# Designing a minibinder against a Helicobacter AbiEii/AbiGii family protein

How can a small helical protein grip a surface that mixes greasy side chains with acidic and polar ones? Covering the nonpolar groups is favorable, but polar groups that lose their water need new partners. That is the problem posed by a mostly helical site on the target, a nucleotidyl transferase AbiEii/AbiGii toxin family protein from Helicobacter.

Target sequence: MDGKKSHNRIELTLEEIYHEKLMRCVLENIQNTSLVLKGGTGLYMCYGLNRFSEDLDFDSDKRVEIHRDIEKSIPSDIILDTINLKKDTEMAKRYLIHYLIKEKPQEKHFLKIDISYKTPPFQNEIKVINNIKVVSIACMINNKLHTAFDGPHTRTKARDLFDLHFLAKNYTEHFTPDFAKRLMEFSKDLDQVYNTYYPHVREDTILNKIMDLETIVLELNTIATALHNKYSQIFPTQQTPQHKEPPTPSKGRRR

Starting binder, 65 residues: MTPEQKAANIPMDRRPLADARPFLNRRMRSVREAGKDDAPAQVERLSLLLAKVERETARKIRPLQ

This is the structural model for those sequences.
């Protein structure tokens, strides 16, 4: 089964077609390692995310060396320039694969591969979809919510908002009562969310062409509010136990 | 009355419209005031989005199939 028969039905540029071919070849050559795909490319390749995603992000319970696997993964119509190991710590590795497309050799490209050893997935959090080891949808939702609400600067990335909307709309049943409440609180000030994310949508070379921010802001709040209200009728507990910081409003209340 | 008290008075199946209409009206005003070449097309898009939200909210209120 080749990558041309992928179930993703978005229109790709020529460069994105070659980039995806390289990513799929890498994924094929590392499938017998401990690496488990996560993040936007996991959503794109395994769960039907309707935007292109250009990085490979992995979790692993063991340290891996994949330089040689990457070298073997170069399709005949791609020229490998160099493989740089930009980060190699106890907690993480980062490879940058610099390459050229043979039919457009004047343009330089790169593939970023990030490996995290910090929080390897449990066995029940690993799925195999289209011969790709990928974290479960529940794990994807948890990671996106953590990135949006708990990390520094992460709530300002347009791709995280896009992906949260995708997850809330298409994988609604995988949201826990706590996740639904947090998403509702995050999304309830429609103007604030719009104003916070608008500049980040504009600067994103993929999303500035496809992201309907008004629809996403509205649908995210509608879905989150409905789901929270549904859970409140079934599980009428007043609050969750908390050491976890609530979502903070960003600057951008009516300016 | 607090915003939380006001929200509690709105039937749960109508709350999305109660928030969506003023939001989209503000977005349409902002698009008109900016006056860019695509403003008429963007106002039309936002008007259609509001109409969609109004239809979806009305469907949820009706008890009939």
């Amino acid at each position: 089964m080749d990558g041309k028969k992928s179930h993703n039905r978005i229109e790709l540029t020529l460069e994105e077609i070659y980039h995806e071919k390289l990513m799929r070849c890498v994924l094929e050559n590392i499938q017998n390692t401990s690496l488990v795909l996560k993040g936007g490319t996991g959503l794109y390749m395994c769960y039907g995310l309707n935007r292109f995603s250009e990085d490979l992000d992995f979790d692993s319970d063991k340290r891996v060396e994949i330089h040689r696997d990457i070298e073997k993964s170069i399709p005949s119509d791609i020229i490998l320039d160099t493989i740089n190991l930009k980060k190699d710590t106890e907690m993480a590795k980062r490879y940058l694969i610099h390459y050229l497309i043979k039919e457009k050799p004047q343009e330089k490209h790169f593939l970023k591969i990030d490996i995290s050893y910090k929080t390897p997935p449990f066995q029940n959090e690993i799925k195999v979809i289209n011969n790709i080891k990928v974290v479960s949808i529940a794990c994807m939702i948890n990671n996106k919510l953590h990135t949006a609400f708990d990390g520094p600067h992460t709530r300002t990335k347009a791709r995280d908002l896009f992906d949260l909307h995708f997850l809330a709309k298409n994988y609604t049943e995988h949201f826990t009562p706590d996740f639904a409440k947090r998403l509702m609180e995050f999304s309830k000030d429609l103007d604030q969310v719009y104003n916070t994310y608008y500049p980040h949508v504009r600067e994103d070379t993929i999303l500035n062409k496809i992201m309907d921010l008004e629809t996403i802001v509205l649908e995210l709040n509608t879905i989150a509010t409905a789901l929270h209200n549904k859970y409140s009728q079934i599980f009428p507990t007043q609050q969750t136990p908390q050491h976890k910081e609530p979502p903070t409003p960003s600057k951008g209340r009516r300016r | 009355m607090t915003p939380e008290q006001k929200a509690a008075n709105i039937p749960m199946d109508r709350r999305p419209l109660a928030d969506a209409r003023p939001f989209l009206n503000r977005r349409m005003r902002s698009v008109r005031e900016a006056g860019k070449d695509d403003a008429p097309a963007q106002v039309e898009r936002l008007s259609l989005l509001l109409a969609k939200v109004e239809r979806e909210t009305a469907r949820k209120i009706r008890p009939l199939q």

All structures and outcomes here are computed predictions, with no binding measured. Each variant carries substitutions in the binder and is compared with the current lead, initially the starting design.

Variant 1. Asn25, in the binder's first helix, has no steady target contact. How does p.Asn25His change affinity? Result: It is predicted to stay about the same, and the current lead stands. The pose shifts, but His25 also finds no steady partner.

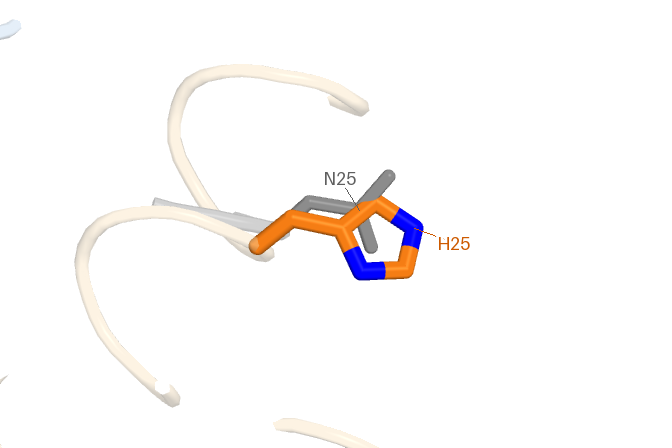
The p.Asn25His site, with no target residue near enough to draw; close-ups show old side chains gray, new ones orange and target residues blue. Here and below, any dashes link polar atoms that lie close in one sampled model; the discussion ignores those that don't recur across predictions.

Variant 2. Arg15 grazes target Thr225, while Arg27 lies against target Tyr194 and Glu214, hydrogen-bonding to the first and forming a salt bridge with the second. Would p.Arg15His + p.Arg27Leu be worth keeping? Result: No, predicted binding declines sharply. No reliable pose emerges. Leucine cannot make Arg27's polar bonds, a plausible cause, though the two substitutions are not separated.

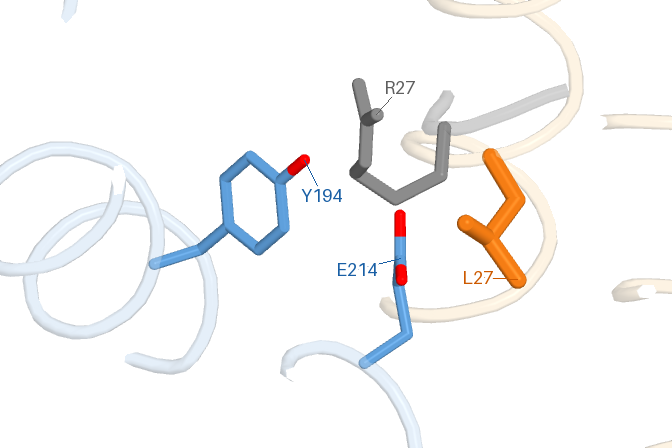
The p.Arg27Leu substitution overlaid on the earlier pose, with target Tyr194 and Glu214.

Variant 3. Phe23 nestles among target Leu190, Asp191, Tyr194, Glu214, Val217 and Leu218. Would p.Phe23Glu disrupt binding? Result: Yes, severe disruption is predicted. The binder cannot be placed confidently, probably because a carboxylate suits neither the nonpolar patch nor its acidic rim.

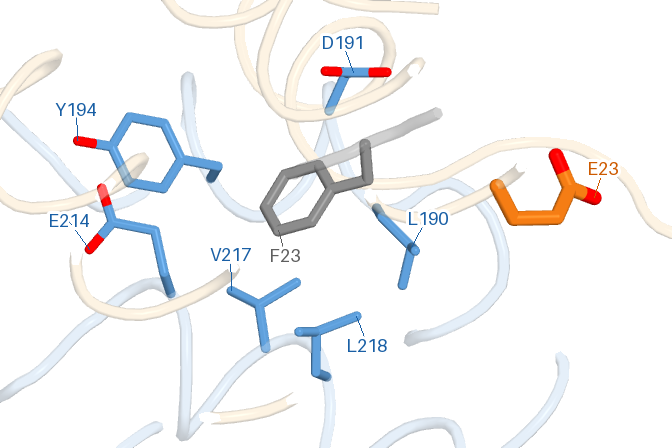
The p.Phe23Glu substitution on the earlier pose, amid target Leu190, Asp191, Tyr194, Glu214, Val217 and Leu218.

Variant 4. Ser30 in the first helix and Pro63 in the second lack steady target contacts. Is p.Ser30Ala + p.Pro63Ala affinity-enhancing, affinity-reducing or neutral? Result: Affinity-enhancing in the prediction, so it becomes the current lead. Neither alanine engages the target, but the pose shifts: Pro16 settles against target Thr225, and Asp19 meets target Leu190 and hydrogen-bonds to target Asn221. Alanine's preference for helices may help at either position.

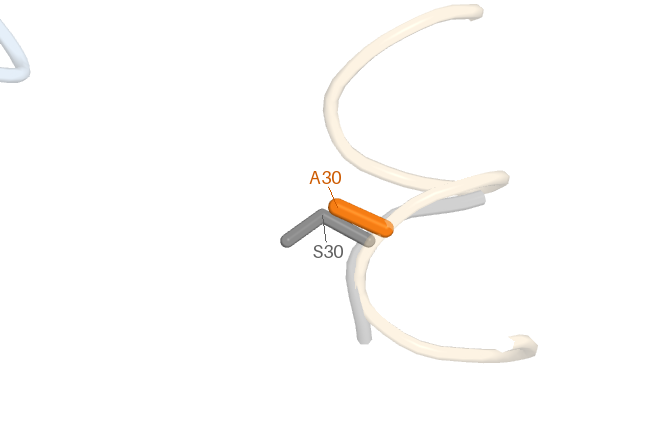
The p.Ser30Ala site, with no target residue within drawing range.

Variant 5. Lys36 sits in a binder loop without a steady target partner. What does p.Lys36Gly do to affinity? Result: Computed affinity hardly moves, and the substitution is dropped. Gly36 has no steady partner either, and Pro16 loses its packing against target Thr222 at little apparent cost.

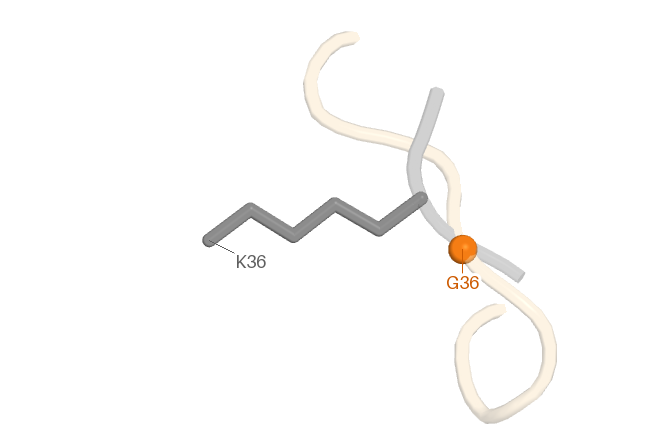
The p.Lys36Gly site, with no target residue close enough to show.

Variant 6. Lys6, Pro11, Asp13 and Pro22 lie in the first helix, none steadily touching the target. Would p.Lys6Arg + p.Pro11Ala + p.Asp13His + p.Pro22Gly be worth adopting? Result: Yes, predicted binding improves, and all four join the current lead. The new residues make no steady contacts, while Pro16 loses its packing with target Thr222 and Asp19 its interactions with target Leu190 and Asn221. Contacts therefore do not explain the gain. Removing two prolines, which cannot donate backbone hydrogen bonds, might regularize the helix.

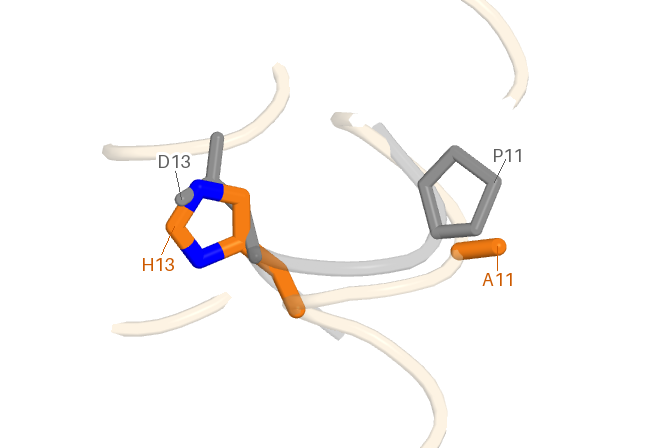
The p.Asp13His and p.Pro11Ala sites, with no target residue near enough to draw.

Variant 7. Met12 rests on target Asn229, Pro16 brushes target Thr225, Arg27 bonds to target Tyr194 and Glu214, and second-helix Leu49 covers target Glu214, Thr215 and Leu218. Would p.Met12Ser + p.Pro16Ser + p.Arg27Ile + p.Leu49Ile disrupt binding? Result: Yes, modelled binding is far worse, and the set is discarded. There is no dependable pose. Losing Arg27 is again a suspect, but four simultaneous changes prevent assigning blame.

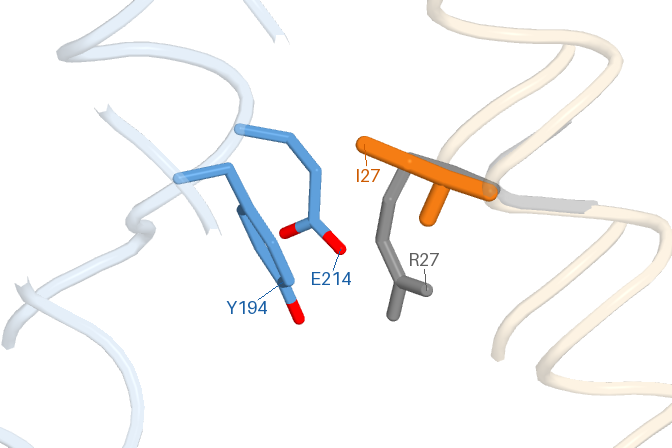
The p.Arg27Ile substitution overlaid on the earlier pose, beside target Tyr194 and Glu214.

Variant 8. Asn9 skims target Gln233, and Phe23 fills the patch around target Tyr194, Val217 and Leu218. Does p.Asn9Ser + p.Phe23Leu count as affinity-enhancing, affinity-reducing or neutral? Result: Strongly affinity-reducing, as computed, so the current lead stays. Ser9 has no steady contact, and Leu23 retains only target Tyr194. Leu24 gains packing with target Glu214, while Met12 loses it with target Asn229. Leucine seems too small to replace the broad aromatic ring, although Ser9 may share responsibility.

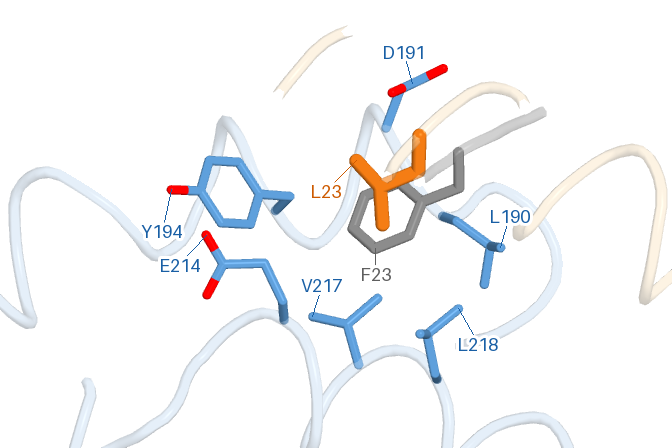
The p.Phe23Leu substitution among target Leu190, Asp191, Tyr194, Glu214, Val217 and Leu218.

Variant 9. Met12, in the first helix, leans on target Asn229. How does p.Met12Gln change affinity? Result: It is expected to remain about the same, and methionine stays. Gln12 makes the same contact, suggesting that a flexible side chain of similar length suffices.

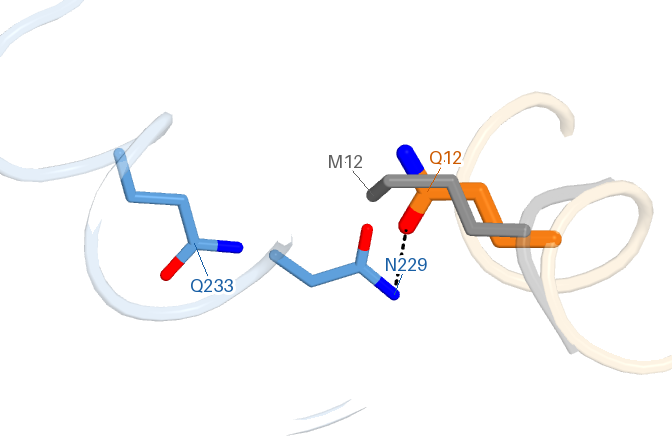
The p.Met12Gln substitution beside target Asn229 and Gln233.

Variant 10. Arg27 reaches from the first helix to bond with target Tyr194 and Glu214. Would p.Arg27Asp be worth keeping? Result: No, predicted binding falls steeply. No trustworthy pose remains. This variant isolates position 27: aspartate is probably too short to preserve the packing, and it offers a negative charge to an acidic partner.

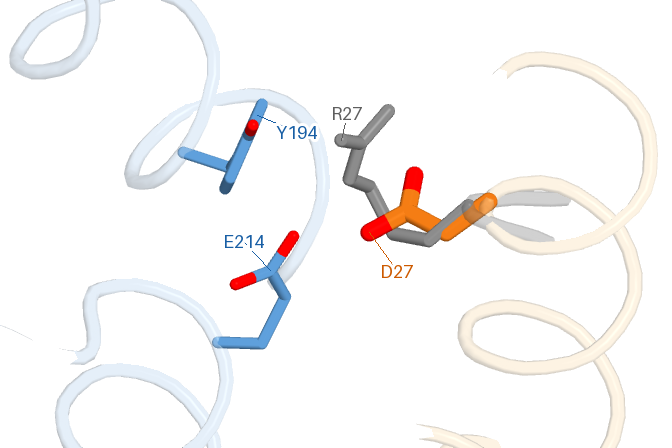
The p.Arg27Asp substitution overlaid on the earlier pose, with target Tyr194 and Glu214.

Variant 11. Pro16, within the first helix, makes only glancing contact with target Thr225. Would p.Pro16Ser disrupt binding? Result: No, it enhances predicted binding and enters the current lead. Ser16 touches the same threonine just as lightly. However, Gln5 now lies against target Gln233 and forms a backbone hydrogen bond with it, and Asn9 hydrogen-bonds to target Asn229. Removing proline may let the start of the helix settle onto the target. The loss in variant 7 thus probably arises from its other substitutions.

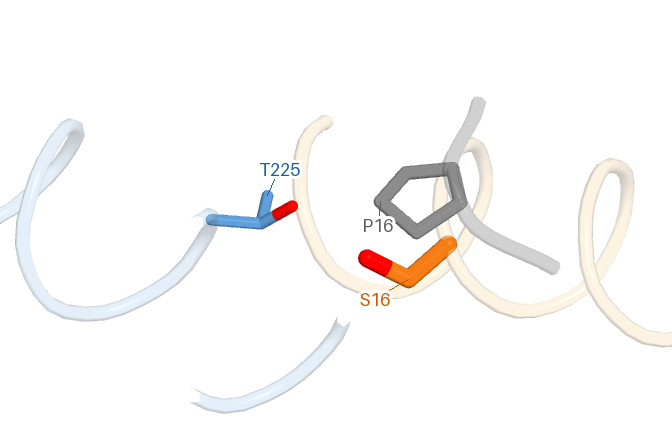
The p.Pro16Ser substitution next to target Thr225.

Variant 12. In the first helix, Ala8 grazes target Asn229 and Gln233, and Asp19 grazes target Leu190. Is p.Ala8Tyr + p.Asp19Leu affinity-enhancing, affinity-reducing or neutral? Result: Affinity-reducing in the prediction, so neither is kept. Tyr8 merely brushes target His228 and Asn229, as Leu19 does target Lys188 and Leu190. Gln5 loses its hold on target Gln233, and Met12 its packing with target Ala226. The larger tyrosine might nudge the helix away, but its effect is not isolated.

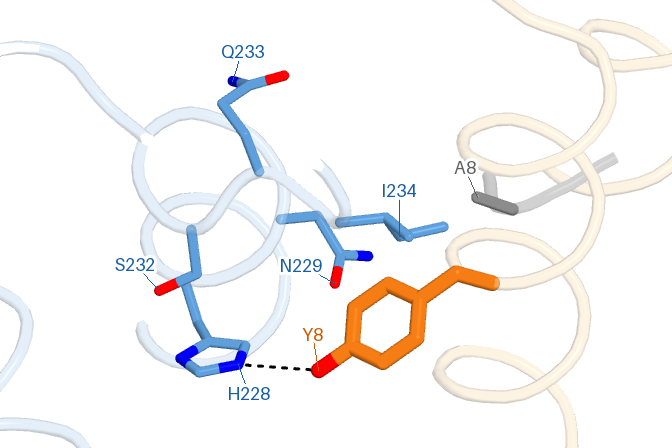
The p.Ala8Tyr substitution with target His228, Asn229, Ser232, Gln233 and Ile234.

Variant 13. Leu24 presses against target Leu218, and Arg27 bonds to target Tyr194 and Glu214. How does p.Leu24Ser + p.Arg27Met change affinity? Result: A large drop is predicted, and the current lead stands. Ser24 scarcely reaches its partner, while Met27 keeps arginine's packing but neither polar bond. In the shifted pose, Leu49 meets target Glu219 and Val53 meets target Thr222, but the Gln5 and Asn9 interactions gained in variant 11 disappear. The new packing apparently cannot repay these combined losses.

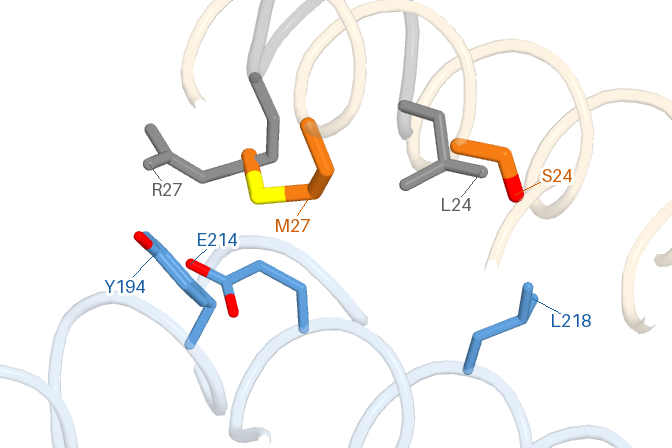
The p.Leu24Ser + p.Arg27Met substitutions with target Tyr194, Glu214 and Leu218.

Variant 14. Gln5 engages target Gln233, and Leu24 touches target Leu218. Salt bridges join Arg26 to target Asp191, and second-helix Arg45 to target Asp212 and Glu214. Would p.Gln5Tyr + p.Leu24Tyr + p.Arg26Ala + p.Arg45Ile be worth adopting? Result: No, modelled binding declines greatly. The binder's placement becomes uncertain. Lost charge pairing and crowding by the tyrosines are both plausible causes.

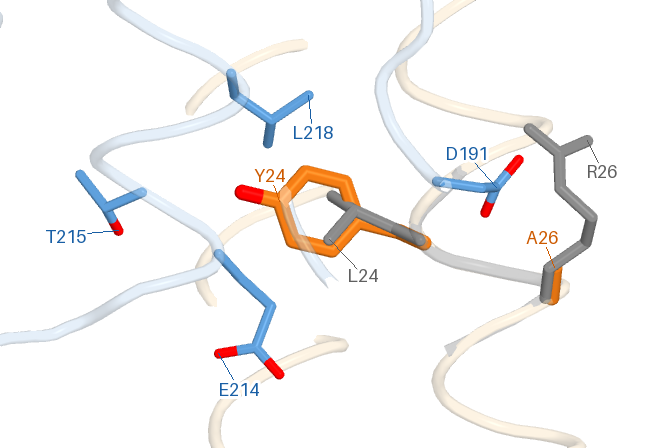
The p.Leu24Tyr and p.Arg26Ala substitutions on the earlier pose, with target Asp191, Glu214, Thr215 and Leu218.

Variant 15. Gln5, early in the first helix, has packing and a backbone hydrogen bond with target Gln233. Would p.Gln5Asn disrupt binding? Result: No, predicted binding looks undisturbed, and glutamine is retained. Asn5 preserves both interactions, perhaps because a backbone bond depends little on side-chain length.

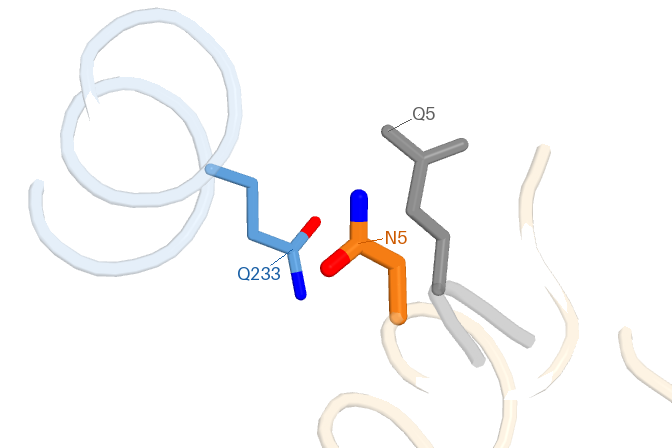
The p.Gln5Asn substitution beside target Gln233.

The best design overall is variant 11, predicted to bind far better than the start. It carries p.Lys6Arg + p.Pro11Ala + p.Asp13His + p.Pro16Ser + p.Pro22Gly + p.Ser30Ala + p.Pro63Ala.

Final sequence: MTPEQRAANIAMHRRSLADARGFLNRRMRAVREAGKDDAPAQVERLSLLLAKVERETARKIRALQ

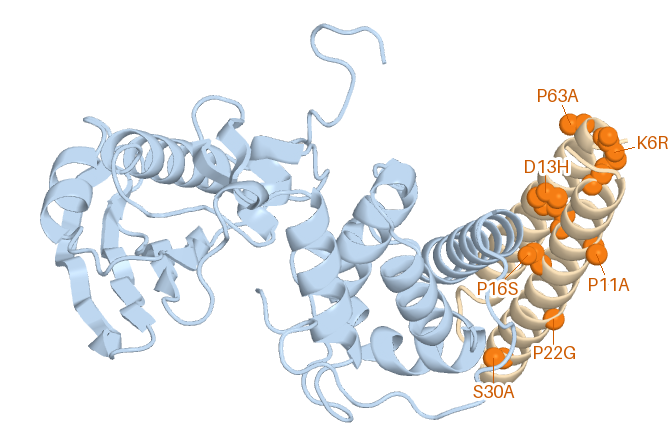
The final complex, with the target pale blue, the binder pale orange and side chains that differ from the start as orange spheres.

What does this target want from a binder? The predictions favor a broad aromatic side chain, Phe23, on the patch formed by target Leu190, Tyr194, Val217 and Leu218, with binder Leu24, Leu46 and Leu49 packed nearby. They favor long, positive side chains around that core: Arg27 for target Tyr194 and Glu214, Arg26 for target Asp191, and Arg45 for target Asp212 and Glu214. The evidence is firmest for Phe23 and Arg27, each also changed alone. Farther along, binder amides at positions 5 and 9 and methionine or glutamine at 12 suit the area around target Asn229 and Gln233.

The predictions disfavor acids at binder positions 23 and 27 and, less conclusively, a smaller residue at 23, an uncharged one at 27, or added bulk at 8 and 19. Every improvement preserves the core and removes at least one helical proline, suggesting that the helices presenting the contacts deserve as much care as the contacts themselves.